The surface that this binder covers belongs to an OsmC family peroxiredoxin from Gemmatimonadota, and it combines one face of a helix, the edge of neighbouring strands and a loop between them. The binder is a nanobody, which reaches the target through its loops, CDR1, CDR2 and CDR3. Structures and outcomes alike are computed by models, and nothing here is a laboratory result.

Target sequence: MPEGVVSPHPIVVVWEGGKRYRGGLPGGPTLLVDGDRVVGPSPVDGLIVALGSCSAIDLVEILEKRRTPATSLEVQVEFSRALTPPRRLTEAHLRFTVATASELHHVERAVQLSFEKYCSVATSLAPDVQLSWSVEIREPTSAQGPG
Starting nanobody sequence: EVQLQASGGGLVQAGGSLRLSCAASGRTDSIYVMAWFRQAPGKEREFVTAISWLDDSTSYTDSVKGRFTISRDNAKNTVYLEMNSLKPEDTAVYYCATSTYHIVRGADSESRYNYWGQGTQVTVSS

Modelled complex:
């Protein structure tokens, strides 16, 4: 039996016609998804964006704590879906490209730690979803990442 | 390109031991995981063991736990498989494989491995 804390407010997802949906906390910022990918990413795209951003948040925070902040970060997520309905996510590979003064080993350890302990999105995926990652380091710029 | 050369196979009596080697050459800076798979006659190829280049963590299929040990030599880009207490059901062609990705889950899946060696025959007689 799972134990946890009930969110004090529901996420609300509102149909706006066609395959377009807008969701968020009441009164807060919203996310638009579109099953046709015309005016927004699809729901599966949203899952992939959540996976990439959740692990990226951990990496950025860890590098800040090491005093080697990221001055840029991009995560490319390659993924596969089953051939038959419901065409579930079967695997994802995350390629982190990060500009930092940190050494490669420390960045790799940070990403590893995110997947082991901190990335709630990754740990919420079905356990048979294959996950892998790689890291490329770039030289930092004089400016820190977007503000 | 990574090239893999597996060696060390042979004929051994049940209860005996063998040590397999897999030497990597070429673009070895892209190796993150190395693994052994095996294929017995008439059967599908199956996962045996893997080792991560990041932290030397290992995984093993249940049927070899406690009998097989994977290890590596960073200086030589070589992986070893120590096989002890061999049984006739261990008879197979043993393949080494490498992944160019760090694997979070799915190390036992062939699809995670980009480069494969030719294999080395292990035969365990009763």
């Amino acid at each position: 039996m799972p134990e946890g804390v009930v969110s004090p407010h529901p996420i609300v997802v509102v149909w706006e016609g066609g395959k377009r949906y807008r969701g968020g906390l009441p009164g807060g910022p919203t996310l638009l998804v579109d099953g046709d990918r015309v005016v927004g990413p699809s729901p599966v795209d949203g899952l992939i964006v959540a996976l990439g951003s959740c692990s990226a948040i951990d990496l950025v925070e860890i590098l800040e704590k090491r005093r080697t902040p990221a001055t840029s970060l991009e995560v490319q997520v390659e993924f596969s879906r089953a051939l038959t309905p419901p065409r579930r996510l079967t695997e994802a590979h995350l390629r982190f490209t990060v500009a930092t003064a940190s050494e490669l080993h420390h960045v790799e350890r940070a990403v590893q730690l995110s997947f082991e302990k901190y990335c709630s999105v990754a740990t919420s995926l079905a356990p048979d979803v294959q996950l892998s990652w790689s890291v490329e380091i770039r030289e930092p710029t004089s400016a820190q990442g977007p503000g | 390109e990574v090239q893999l050369q597996a060696s060390g196979g042979g004929l051994v009596q049940a209860g005996g031991s063998l040590r397999l080697s897999c030497a990597a050459s070429g673009r070895t800076d892209s190796i993150y995981v190395m693994a052994w798979f095996r294929q017995a006659p008439g059967k599908e190829r199956e996962f045996v063991t893997a080792i991560s280049w990041l932290d030397d963590s290992t995984s093993y299929t249940d049927s070899v736990k406690g009998r097989f040990t994977i290890s590596r030599d960073n200086a030589k880009n070589t992986v070893y498989l120590e096989m002890n207490s061999l049984k006739p059901e261990d008879t197979a062609v043993y393949y080494c494989a490498t992944s160019t990705y760090h694997i979070v889950r799915g190390a036992d899946s062939e699809s995670r491995y980009n480069y494969w060696g030719q294999g080395t025959q292990v035969t365990v007689s009763s």

Numbering runs sequentially along each chain. On the target, the helix offers Glu108, Arg109 and Gln112, the strands offer Glu91, His93 and Gln130 to Ser134, and the loop runs from Leu125 to Val129. Glutamates give the site acidic spots, while Leu131, Trp133 and Phe115 give it greasy ones.

The first variant is Y101H/A107I, both in CDR3. It is predicted to stabilize the complex by a large margin and becomes the parent sequence. The starting nanobody has no reliably modelled placement, so there are no old contacts to compare. Now the binder's His101 lies against target His93, Ser132, Trp133 and Ser134 and hydrogen-bonds to Ser132. Ile107 makes no lasting contact. Histidine's polar ring plausibly suits this mixed strand surface, but the two mutations are not separated.

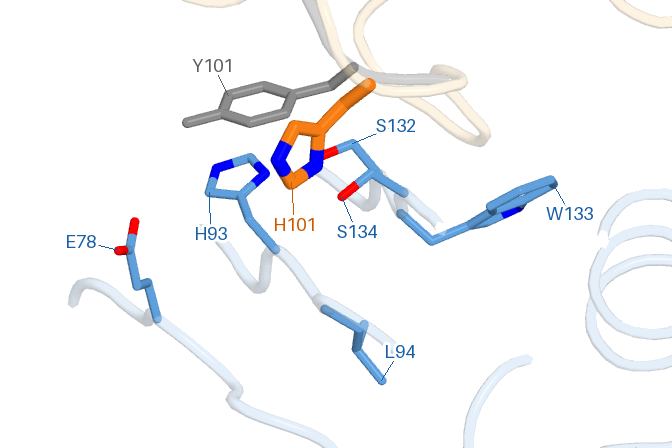
Y101H, with the old side chain in gray, the new one in orange and target residues including His93, Ser132 and Trp133 in blue. Here and below, any dashes link polar atoms that lie close in one sampled model; the text follows the consensus of the predictions, so the two can differ.

Next comes L54F/R112Q, in CDR2 and CDR3. This variant ranks far lower, and the parent sequence stays. Leu54 sits against target Glu108 and Trp133; Phe54 leans instead along the helix, on His105, Glu108, Arg109 and Gln112. Arg112 gives up its salt bridge with target Glu91 and its contact with His93, and Gln112 keeps only a hydrogen bond to Gln130. The binder's Tyr32 also loses its packing. The bulk of phenylalanine may fit poorly here, though either mutation could be responsible.

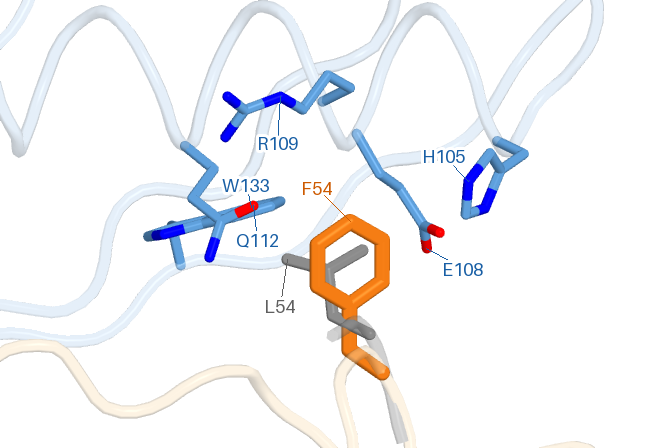
L54F beside target residues His105, Glu108, Arg109, Gln112 and Trp133.

L54I/R105K/S111D changes CDR2 once and CDR3 twice. It is predicted to be harmful, and the parent sequence is kept. Ile54 still touches Glu108 but not Trp133. The side chain of Arg105 hydrogen-bonds to the target backbone at Ala122, Leu125 and Ala126; Lys105 loses those bonds and rests on Pro127, Val129 and Gln130. Asp111 places a negative charge near target Glu91, and repulsion there may contribute to the result.

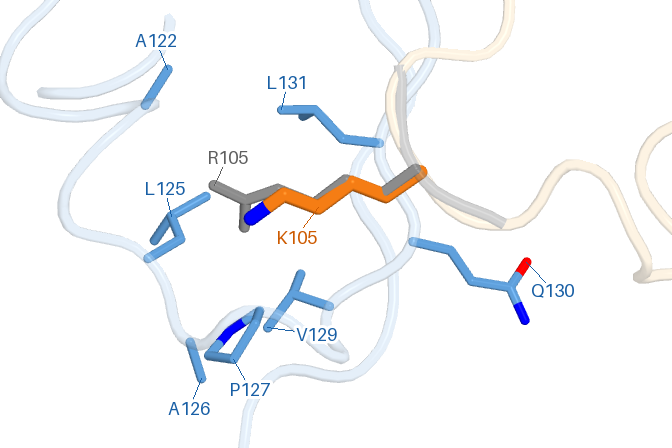
R105K beside target residues including Ala122, Leu125, Ala126 and Leu131.

L54I/R105Y pairs the same CDR2 mutation with a different CDR3 one. The variant is predicted to bind far more weakly, so the parent sequence stands. Ile54 touches Glu108 and Gln112 without reaching Trp133. Tyr105 still packs against Pro127 and Leu131, and the backbone bond between residue 105 and target Leu131 survives, but the side-chain bonds to the loop backbone are gone. Tyrosine lacks arginine's charge and its many hydrogen-bonding groups, which may explain part of the loss.

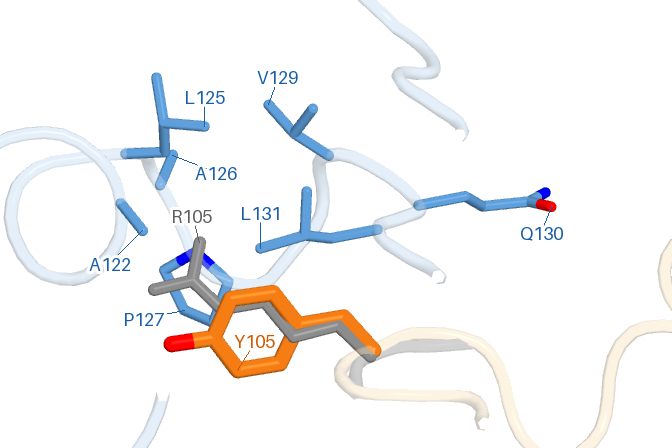
R105Y beside target residues including Ala122, Leu125, Ala126 and Leu131.

Y32R/H101Y alters CDR1 and restores the original tyrosine in CDR3. Its predicted effect is neutral, and the parent sequence does not change. Tyr32 hydrogen-bonds to Glu108 and the backbone of Val135 and packs on Glu108, Trp133 and Ser134; Arg32 replaces all this with a salt bridge to Glu108. Tyr101 keeps only the contact with His93. Pairing opposite charges at Glu108 may offset what is lost, but the variant cannot show which mutation does what.

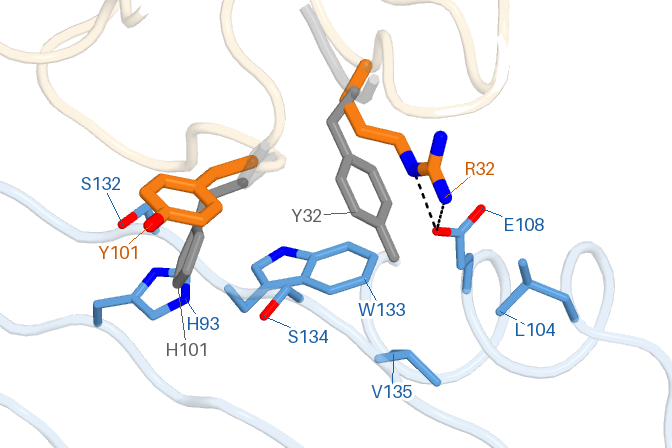
Y32R and H101Y beside target residues including His93, Glu108, Trp133 and Val135.

Y32R/R112M keeps the CDR1 mutation and changes the end of CDR3. It ranks higher and becomes the new parent sequence. Arg32 again forms its salt bridge with target Glu108. Arg112 had a salt bridge with Glu91; Met112 instead lies on Gln130 and Ser132. The binder's His101 now hydrogen-bonds to His93 and leaves the neighbouring strand, while His102 gains a hydrogen bond to Glu108. The new charge pair at Glu108 probably helps, though methionine's share is unknown.

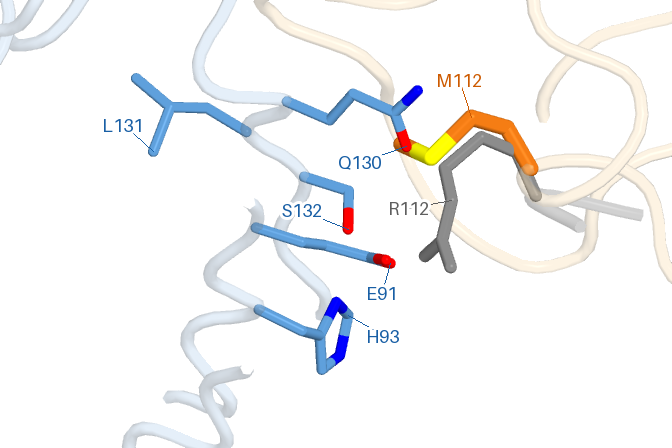
R112M beside target residues Glu91, His93, Gln130, Leu131 and Ser132.

V104P/R105K changes adjacent CDR3 residues. The variant is predicted to destabilize the complex, and the parent sequence remains. Pro104 still packs on Phe115 and Leu131 and adds Trp133, but the backbone hydrogen bond that Val104 shares with target Leu131 disappears. Lys105 keeps only the bond to Ala126's backbone. Proline has no backbone N–H to offer, a likely handicap along a strand, but the lysine may also contribute.

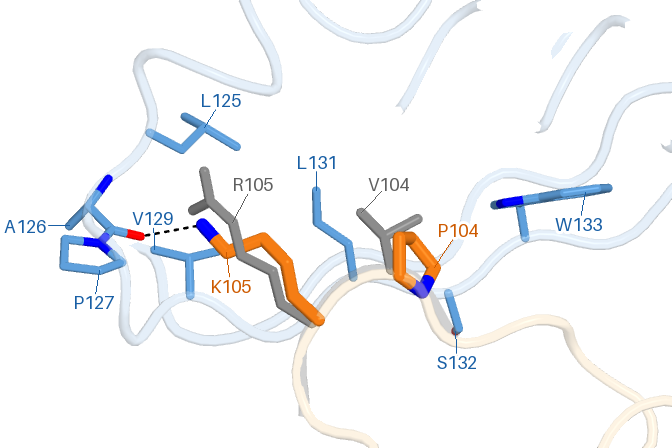
V104P and R105K beside target residues including Ala126, Pro127, Leu131 and Trp133.

L54K/S109T touches CDR2 and CDR3. It ranks far lower, leaving the parent sequence in place. Leu54 packs on Glu108, Arg109, Gln112 and Trp133, whereas Lys54 keeps only Gln112. Thr109 retains Ser109's hydrogen bond to Gln130, so that mutation looks quieter. A charged side chain is probably a poor replacement for a greasy one that packs so broadly, even with new hydrogen bonds appearing elsewhere in CDR3.

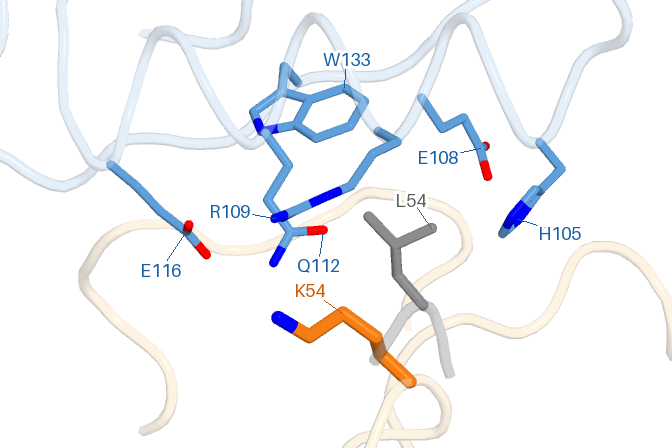
L54K beside target residues including Glu108, Arg109, Gln112 and Trp133.

H102I/G106Q lies wholly in CDR3. This variant is predicted to be very harmful, and the parent sequence holds. His102 hydrogen-bonds to target Glu108 and packs on it and on Trp133. Ile102 keeps Trp133 and the backbone bond there but loses Glu108. Gln106 adds contacts with Pro127, Asp128 and Gln130. Isoleucine has no polar group to offer an acidic partner, which may outweigh those additions.

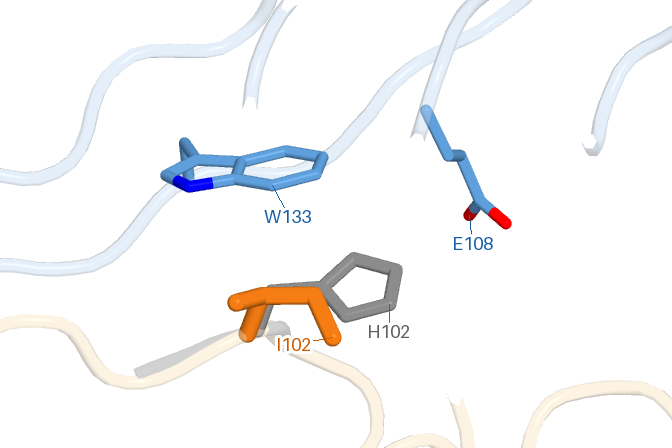
H102I beside target residues Glu108 and Trp133.

L54I/R105I/S111Y combines one CDR2 mutation with two in CDR3. It is predicted to bind far more weakly, and the parent sequence is retained. Ile54 keeps the helix but loses Trp133. Ile105 rests on Val129 and Leu131 without any side-chain hydrogen bond to the loop, and Tyr111 loses Ser111's bond to Gln130. The shared theme may be lost polar contact, but the blame cannot be divided.

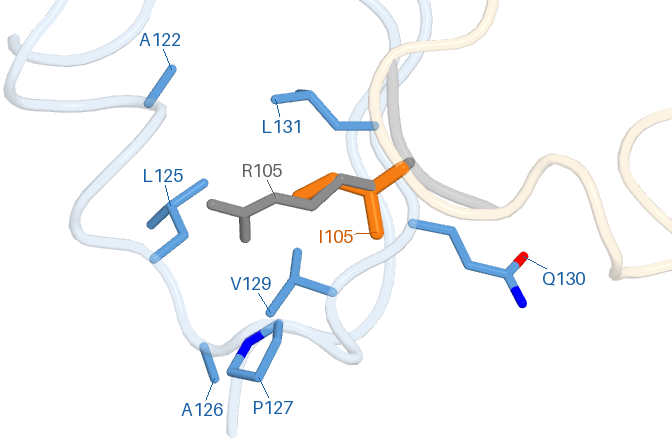
R105I beside target residues including Ala122, Leu125, Ala126 and Leu131.

H101Y/R105K makes two CDR3 mutations. It is predicted to be harmless, ranking level with the parent sequence, which stays. Tyr101 keeps its packing on His93 but not the hydrogen bond. Lys105 loses the bonds to the loop backbone and packs on Val129, Gln130 and Leu131. Both replacements keep something of the original character, an aromatic ring and a positive charge, and that may be enough in this setting.

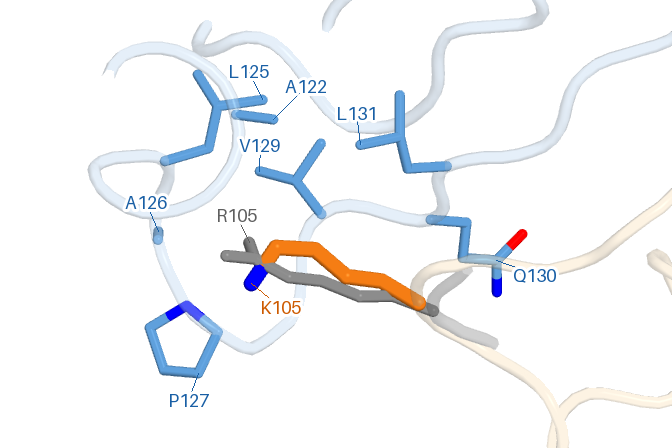
R105K beside target residues including Pro127, Val129, Gln130 and Leu131.

R105I/S111R also stays within CDR3. The variant ranks lower, and the parent sequence is unchanged. Ile105 again gives up the bonds to the backbone of Ala122, Leu125 and Ala126. Arg111 exchanges a hydrogen bond with Gln130 for a salt bridge with Glu91, and Ser109 loses its own bond to Gln130. The added charge pair apparently does not compensate for the polar contacts that vanish.

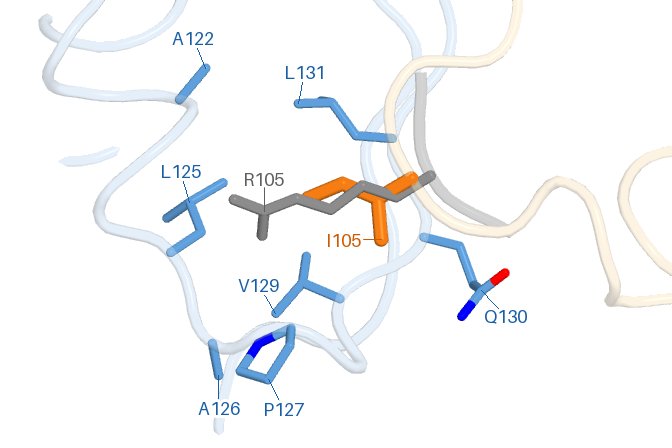
R105I beside target residues including Ala122, Ala126, Val129 and Leu131.

H101E/R105G gives CDR3 an acid and a glycine. It is predicted to destabilize the complex severely, so the parent sequence persists. Glu101 hydrogen-bonds to His93 and Ser132, so it is not short of partners. Gly105 keeps only the backbone bond to Leu131. With no side chain, glycine cannot reach the loop, a probable but unisolated cause.

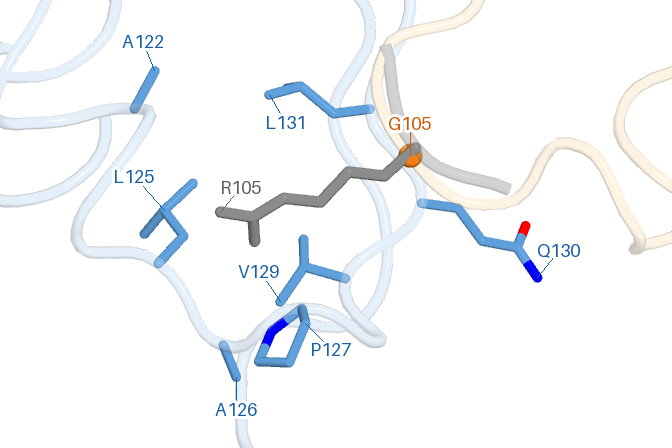
R105G beside target residues including Ala122, Leu125, Ala126 and Leu131.

H102Q/R105K revisits two CDR3 positions. It is predicted to bind more weakly, and the parent sequence carries on. Gln102 keeps Trp133 but loses Glu108 altogether; Lys105 again trades loop bonds for packing on Val129, Gln130 and Leu131. Because R105K alongside H101Y is neutral, suspicion leans toward the lost histidine, without proof.

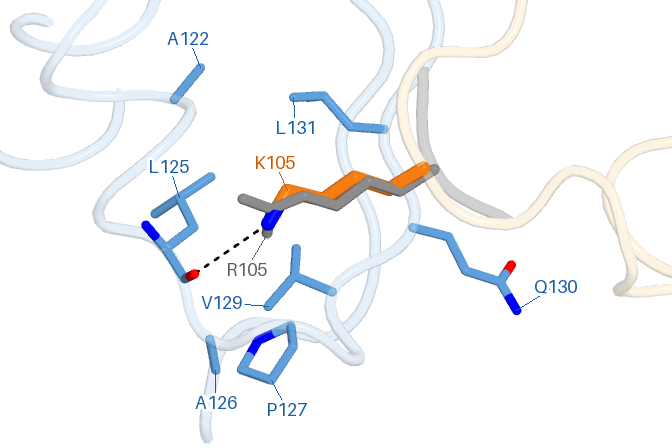
R105K beside target residues including Ala126, Val129, Gln130 and Leu131.

D55T/V104K spans CDR2 and CDR3. Its predicted effect is nil, and the parent sequence stays. Asp55 hydrogen-bonds to Gln112 but sits near the like charge of target Glu116; Thr55 merely packs on Gln112. Lys104 loses packing on Phe115 but hydrogen-bonds to its backbone, and keeps Leu131. Gains and losses may cancel.

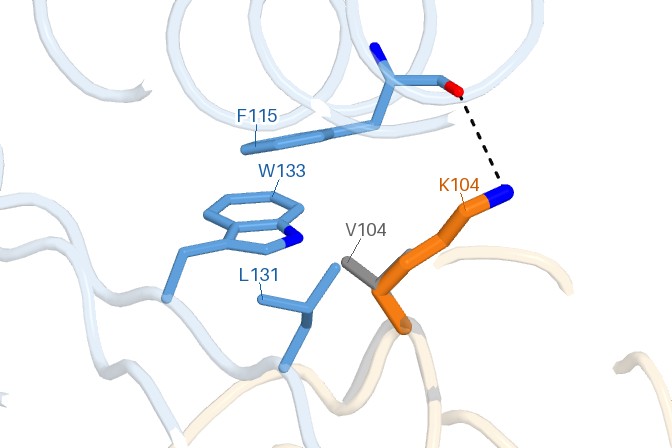
V104K beside target residues Phe115, Leu131 and Trp133.

S52K/V104T/S109K places one mutation in CDR2 and two in CDR3. It is predicted to be helpful and becomes the parent sequence. Residue 52 touches nothing on the target before or after. Thr104 keeps Val104's contacts with Phe115 and Leu131 and adds a hydrogen bond to Trp133. Lys109 packs on Gln130 where Ser109 hydrogen-bonds. Threonine's small size and added hydroxyl may suit its spot, but the credit is shared.

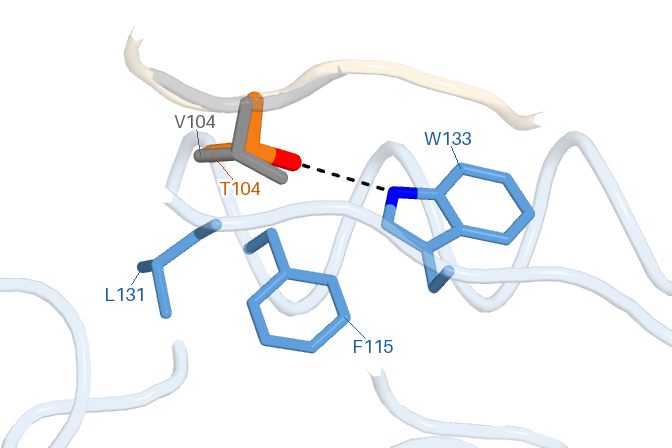
V104T beside target residues Phe115, Leu131 and Trp133.

R32Q/D55G/R105L changes all three CDRs. It ranks far lower, and the parent sequence remains. Gln32 loses the salt bridge and scarcely meets Glu108, Gly55 loses Gln112, and Leu105 keeps Leu131 but none of the side-chain bonds to the loop. Removing both arginine charges is a plausible cause, though the glycine may add to it.

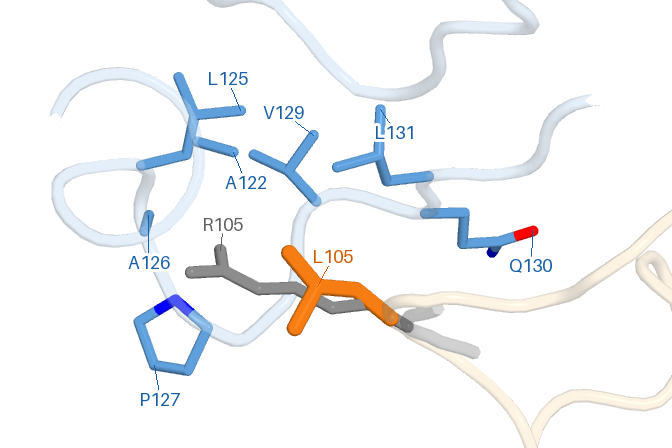
R105L beside target residues including Ala122, Leu125, Ala126 and Leu131.

I103L/R105A sits in CDR3. It is predicted to be harmful, and the parent sequence is kept. Leu103, like Ile103, only grazes Leu131 and Ser132. Ala105 retains Leu131 but loses the loop. The short, nonpolar alanine is the likelier culprit, since residue 103 changes so little.

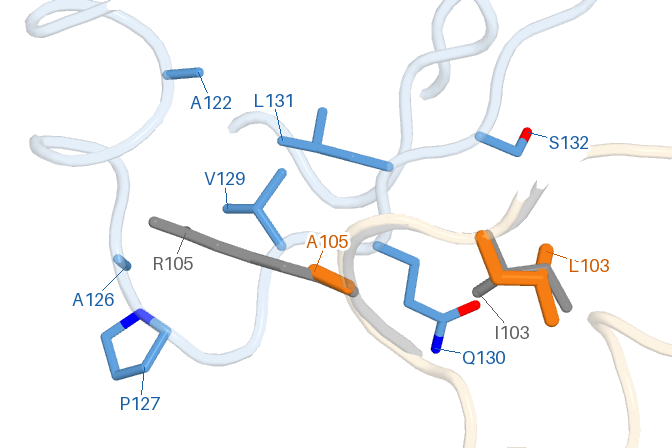
I103L and R105A beside target residues including Ala122, Ala126, Leu131 and Ser132.

The best design overall is therefore the S52K/V104T/S109K variant, which also carries Y101H, A107I, Y32R and R112M. It ranks far above the starting nanobody, and its modelled interface is confident.

Best nanobody sequence: EVQLQASGGGLVQAGGSLRLSCAASGRTDSIRVMAWFRQAPGKEREFVTAIKWLDDSTSYTDSVKGRFTISRDNAKNTVYLEMNSLKPEDTAVYYCATSTHHITRGIDKESMYNYWGQGTQVTVSS

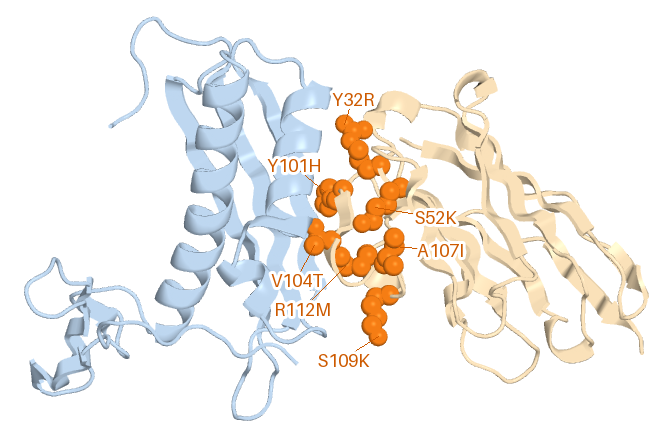
The whole final complex, with the target in pale blue, the binder in pale orange and the side chains that differ from the start as orange spheres.

For this target, the predictions favor a CDR3 that lies along the strand edge and reaches into the loop. Position 105 wants a long, positively charged side chain: arginine is best, lysine is tolerated in one pairing, and every uncharged replacement ranks lower, though always in company. Position 102 favors histidine, which meets both Glu108 and Trp133. Position 104 suits a small side chain such as threonine that keeps the backbone bond to Leu131; proline breaks it. Position 54 favors leucine over isoleucine, phenylalanine or lysine, again never tested alone. Arginine at 32 pairs well with Glu108. Position 101 accepts histidine or tyrosine, while glutamate appears in a much weaker variant. At 111, serine outranks the variants carrying aspartate, tyrosine or arginine. Methionine at 112 and lysine at 109 come with gains, but their own contributions remain unresolved. Above all, the predictions warn against stripping polar reach from 105 or 102, and against placing negative charge near the target's glutamates.